The binder covers a largely helical surface of an anti-sigma factor antagonist from Bacillota, where leucine, valine, methionine and phenylalanine side chains lie among polar and charged neighbours.

Target: MNVTERTVGDIAIVAIEGRLDANTSGVLEGTFVQLVEQGRTKFIFNLSKLDYVSSAGLRILLVAAKKMKALKGSLALIEMTDNVREVFDMSGFSAIFSIYATEAEATQALSE

Starting design, a 79-residue minibinder: SLSHAEIAQIILRKIQKVLTKAENIQTEKEKEATINEMFEVLPLFLDAVPRARADGEVDVGMVRKISEIHRQSIIILYN

In silico complex, binder last:
Amino acid sequence: MNVTERTVGDIAIVAIEGRLDANTSGVLEGTFVQLVEQGRTKFIFNLSKLDYVSSAGLRILLVAAKKMKALKGSLALIEMTDNVREVFDMSGFSAIFSIYATEAEATQALSE
Amino acid sequence: SLSHAEIAQIILRKIQKVLTKAENIQTEKEKEATINEMFEVLPLFLDAVPRARADGEVDVGMVRKISEIHRQSIIILYN
């Protein structure tokens, strides 16, 4: 699993590649925590190359969403694959995330 | 041994119990314990319910019911 990051304005864009599960979730969590410690409060998680998410992966995403809520920041998810979207829909996790098809849509939403 | 339908009913009862606990949280310790319990049930739900549906032992209505109860728990525990 690879996690890469870049900045657009005040938004941290975190791209997640591969599988998000109990064995790999620590990489995402570590990157997220480091960025929060640097003062970042606006995040886009790009899921276009995420081909699998487990319940352990969903837990890390919940922790990130709750952290952003506590900081009055923002977290958006973009470019979900069909398989990942099905897991979110079936589990009900879609209800608590801001989900967009494209980075441009998410950037506009988080800039407002 | 348990059929896929019986496993789905056990999962439904476990998810209903999680929702009841979420609706009655009074402390942060209770909230964390309820989140932990939700994530103990979630892998069972994600694995067993699709299999029971594929076998024809439960219908789409049961799948929707389990998903909806879990969704309600997530909303409560997120807030």

The binder's second helix runs across target Ser55, Arg59 and Met90, while its third meets the stretch around Gly92 and reaches Lys66 and Lys69. All structures and effects on binding are computed, not measured, and reflect how a structure prediction model rates the interface. Each mutant is built on the current lead, the best design so far, and every substitution is in the binder.

Ser67→Phe with Asn79→Asp scores far below the starting design. In the third helix, Ser67 hydrogen-bonds to the backbone of target Met90, whereas phenylalanine only brushes that residue. The terminal position 79 grazes target Lys69 either way. The lost bond may contribute, but neither substitution is tested alone.

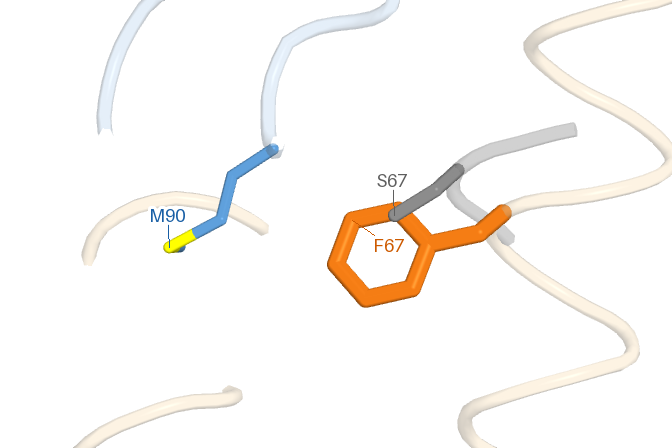
Ser67→Phe beside target Met90, with the old side chain gray, the new one orange and target residues blue. These views use one predicted model apiece and draw its polar contacts as dashes; the text counts only contacts that most of the models share.

Leu42→Ile with Leu46→Val is predicted to impair binding severely. These second-helix positions keep their respective contacts with target Ser55 and Val87, and Ile42 adds Phe93. The contacts do not explain the drop, although β-branched residues generally suit helices less well than leucine.

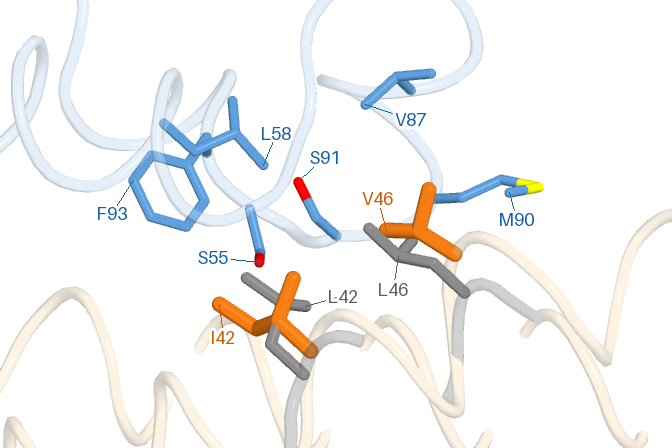
Leu42→Ile and Leu46→Val near target Ser55, Val87 and Phe93.

With Tyr78→Glu, predicted affinity decreases. At the end of the third helix, tyrosine lies against target Leu62, Ala65, Lys66, Lys69 and Ile96. Glutamate loses Ala65 and forms a salt bridge to Lys69, which apparently cannot make up for the broad aromatic surface.

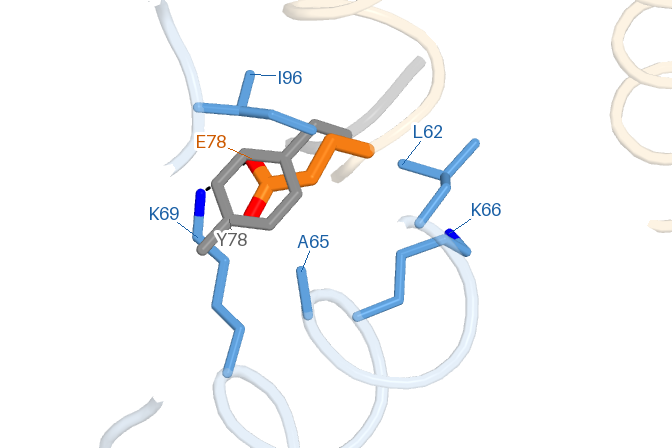
Tyr78→Glu among target Leu62, Ala65, Lys66, Lys69 and Ile96.

Tyr78→Leu also scores below the current lead. Leucine keeps target Leu62 and Ile96 and reaches Phe93, but gives up Ala65 and both lysines. Tyrosine may suit this site because it spans both the hydrophobic patch and its charged edge.

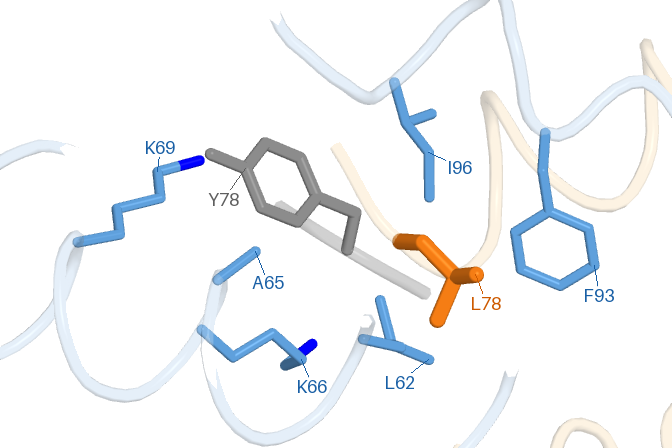
Tyr78→Leu near target Leu62, Lys66, Phe93 and Ile96.

Combining Phe39→Leu and Leu77→Glu sharply decreases predicted affinity. In the lead, Phe39 rests on target Ser55, Leu58, Arg59, Leu62 and Phe93, and the backbone of Leu77 hydrogen-bonds to target Lys66. The mutant cannot be placed reliably, so loss of the ring's packing is only a plausible cause.

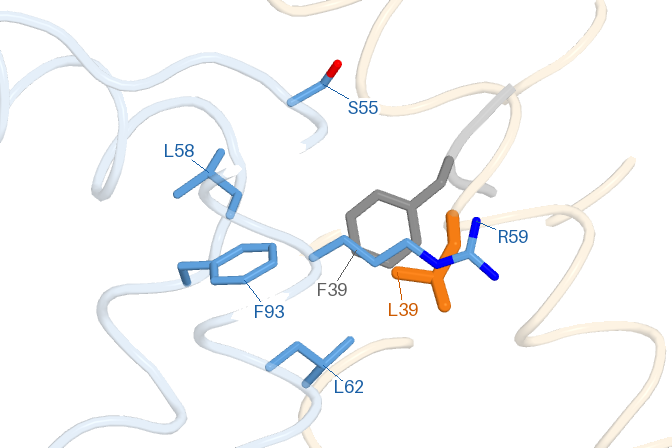
Phe39→Leu with target Ser55, Leu58, Arg59, Leu62 and Phe93.

Asn36→Val is predicted to improve binding, and this mutant becomes the current lead. The second helix trades a hydrogen bond to target Arg59 for a glancing contact. Further along it, Leu42 gains target Ser91, Val49 replaces Pro50 against Met90, and Arg53 forms a salt bridge with Glu86. The benefit may come from this resettling of the helix.

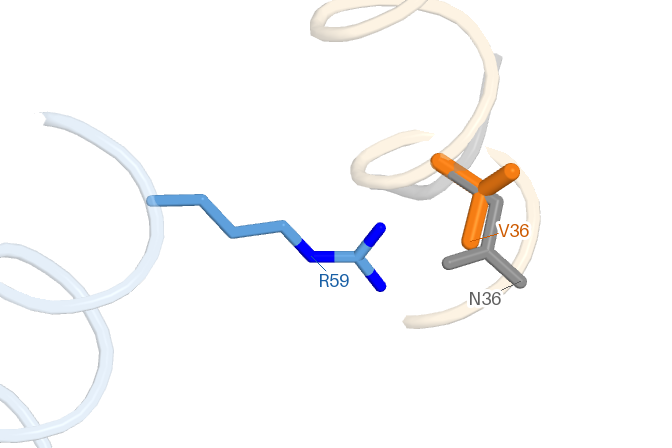
Asn36→Val beside target Arg59.

The mutant carrying Leu46→Asn and Asn79→Glu scores far below the new lead. Leu46 had rested on target Met90, while Asn79 only skimmed Lys69. No dependable binding arrangement emerges, perhaps because a polar amide is costly to bury against methionine.

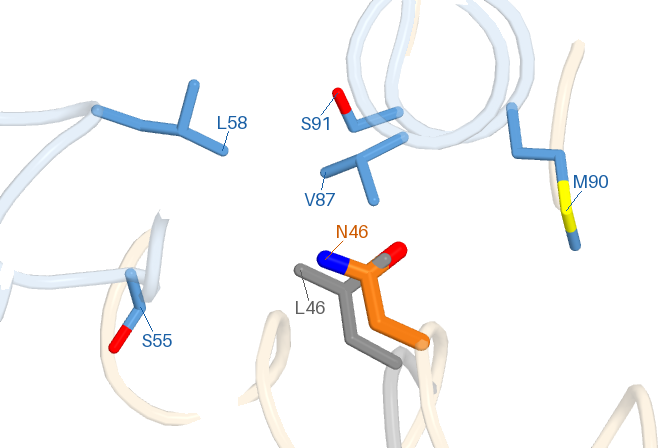
Leu46→Asn near target Val87, Met90 and Ser91.

Predicted affinity falls steeply with Ile35→Glu and Ile74→Lys. Ile74 had nestled among target Leu62, Gly92, Phe93 and Ile96, and Ile35 lightly touched Leu62 and Lys66. The binder now shifts, bringing Lys74 against target Tyr52 and Glu35 into a salt bridge with Lys69. The hydrophobic site probably accommodates a charge poorly.

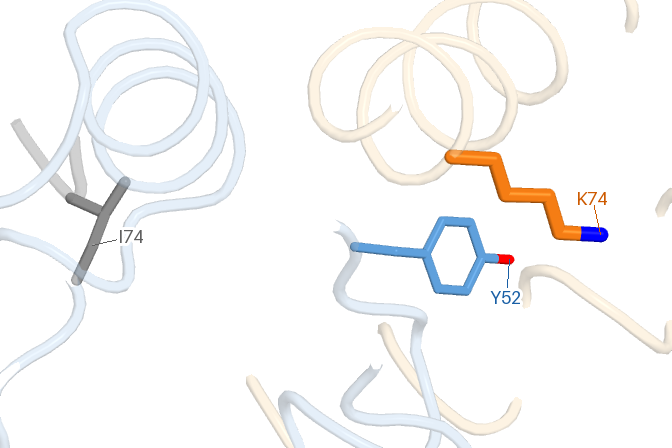
Ile74→Lys near target Tyr52, with the old binder laid onto the new pose.

Leu42→Gln with Arg53→Tyr is predicted to impair binding greatly. Glutamine hydrogen-bonds to target Ser55 but loses leucine's packing against Ser91. Tyrosine forfeits the salt bridge to target Glu86 and finds no lasting partner. Either loss could matter.

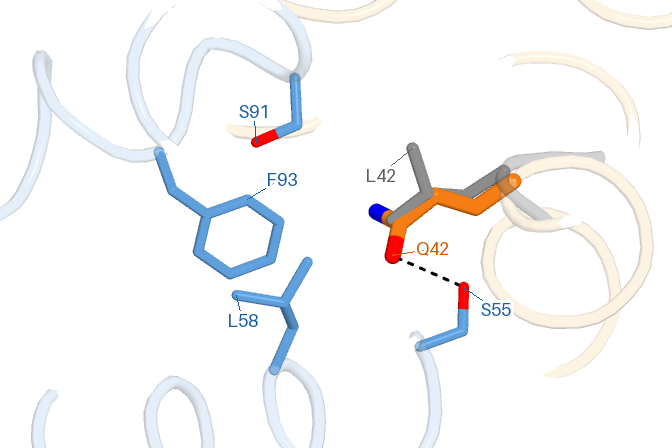
Leu42→Gln among target Ser55, Leu58, Ser91 and Phe93.

Ile69→Leu scores below the current lead. Neither side chain at this third-helix position consistently touches the target, so the contacts offer no explanation.

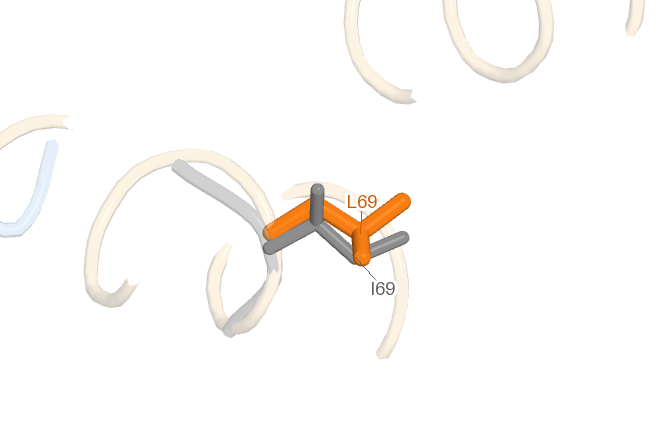
Ile69→Leu, with no target residue near enough to draw.

With Leu44→Met and His70→Phe, predicted affinity increases, and both substitutions are carried forward. Position 44 has no regular target partner in either form. In the third helix, His70 had packed against target Ser91 and hydrogen-bonded to its backbone, whereas phenylalanine only grazes Met90 and Ser91. These contacts leave the gain unexplained, and neither substitution can take sole credit.

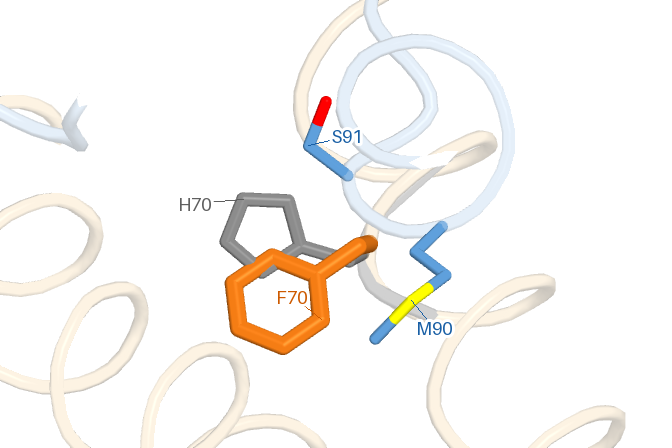
His70→Phe beside target Met90 and Ser91.

Val36→Tyr together with Leu46→Phe scores far below this lead. Val36 had made slight contact with target Arg59, and Leu46 had fitted against Ser55 and Met90. The larger rings may crowd the interface, but the mutant's placement is too uncertain to tell.

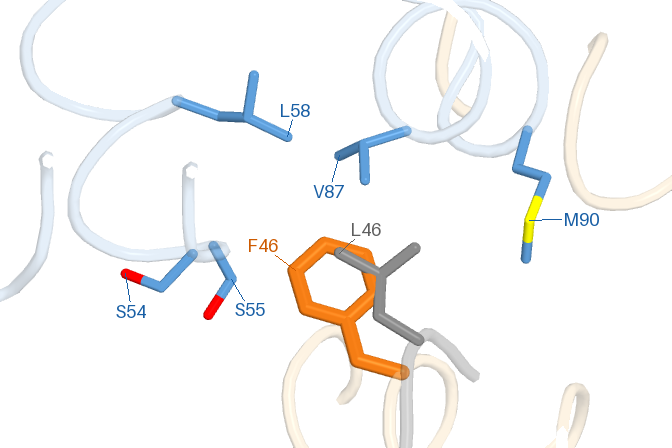
Leu46→Phe near target Ser55, Val87 and Met90, with the mutant laid onto the earlier design's pose.

Val36→Asn with Met38→Phe scores above the current lead and replaces it. Asn36 restores the hydrogen bond to target Arg59, and Phe38 reaches from the second helix to target Phe93, where methionine had no stable contact. Since valine outscored asparagine earlier, the aromatic pairing is a tempting explanation, but the background has changed and Phe38 is not tested alone.

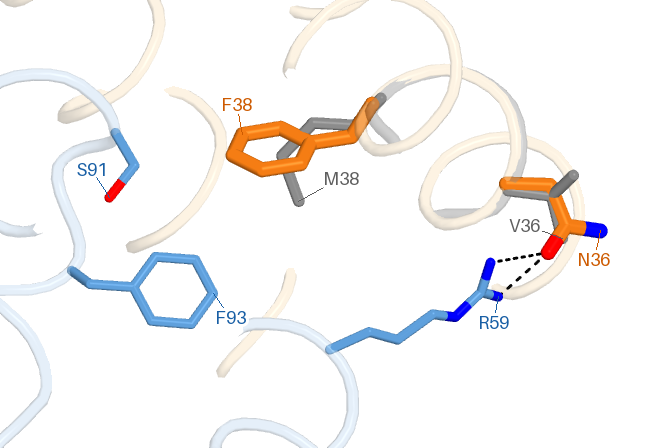
Val36→Asn and Met38→Phe with target Arg59, Ser91 and Phe93.

Val58→Leu with Arg71→Lys leaves predicted affinity essentially unchanged, and the lead stands. Position 58 lies in a loop without persistent target contact. Lys71 lies along target Gly92 and Ala95 as arginine does, consistent with their similarly long, flexible side chains.

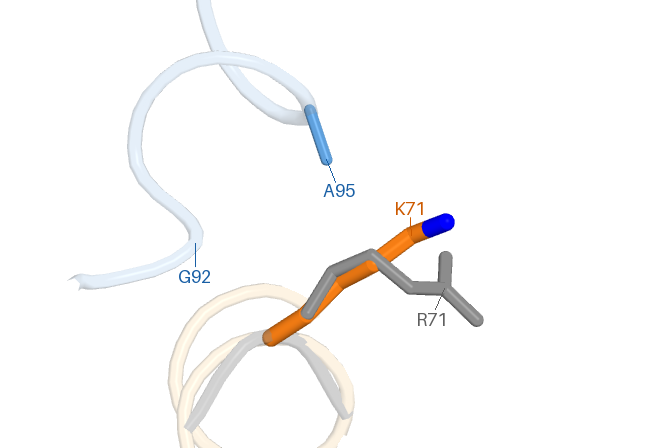
Arg71→Lys beside target Gly92 and Ala95.

Arg53→Lys with Ser67→Tyr is predicted to impair binding. Lysine keeps the charge but not the salt bridge to target Glu86. Tyrosine adds target Asp89 to serine's contact with Met90, while binder Phe70 loses its packing against Ser91. Shorter reach at 53 or extra bulk at 67 could be responsible.

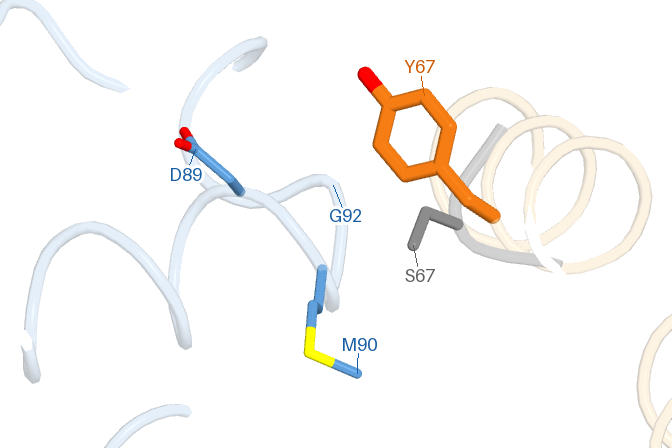
Ser67→Tyr near target Asp89, Met90 and Gly92.

Phe39→Ile with Leu42→Asn brings a large decrease in predicted affinity. Isoleucine retains target Arg59 but loses Leu58, Leu62 and Phe93. Asparagine gives up target Ser55 and hydrogen-bonds to the backbone of Ser91, apparently too little to offset the lost hydrophobic packing.

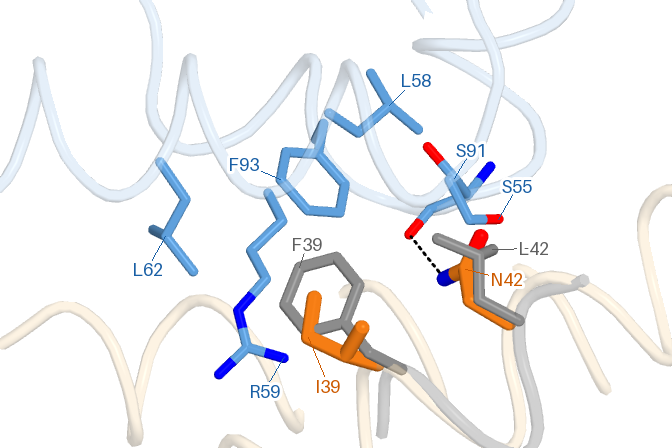
Phe39→Ile and Leu42→Asn among target Ser55, Leu58, Arg59, Leu62, Ser91 and Phe93.

The best design overall carries Met38→Phe, Leu44→Met and His70→Phe, with position 36 back at asparagine. It scores far above the start, and its interface is predicted with confidence.

Final design: SLSHAEIAQIILRKIQKVLTKAENIQTEKEKEATINEFFEVLPMFLDAVPRARADGEVDVGMVRKISEIFRQSIIILYN

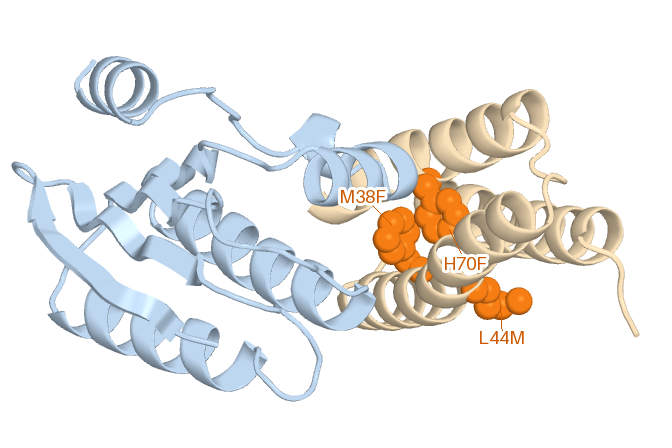
The final complex, with the target pale blue, the binder pale orange and side chains that differ from the start as orange spheres.

The predictions favor a binder that covers the target's hydrophobic patches with well-fitted nonpolar side chains. The second helix sets Phe39 against target Leu58, Leu62 and Phe93, Phe38 against Phe93, and leucines 42 and 46 across Ser55, Val87, Met90 and Ser91. The third supplies Ile74 near target Phe93 and Ile96, and Tyr78 where that patch meets the lysines. Only for Tyr78 among these is the preference isolated by single substitutions.

Around this core, the favored design has Arg53 paired with target Glu86, a small serine at 67, and Phe70 together with Met44. Position 36 can hold valine or asparagine depending on its background, and 71 appears to accept either lysine or arginine. The predictions argue against polar or charged replacements in the core, smaller side chains at 39, β-branching at 42 and 46 together, and aromatic bulk at 46 or 67. A new hydrogen bond or salt bridge is not expected to repay the loss of broad hydrophobic packing.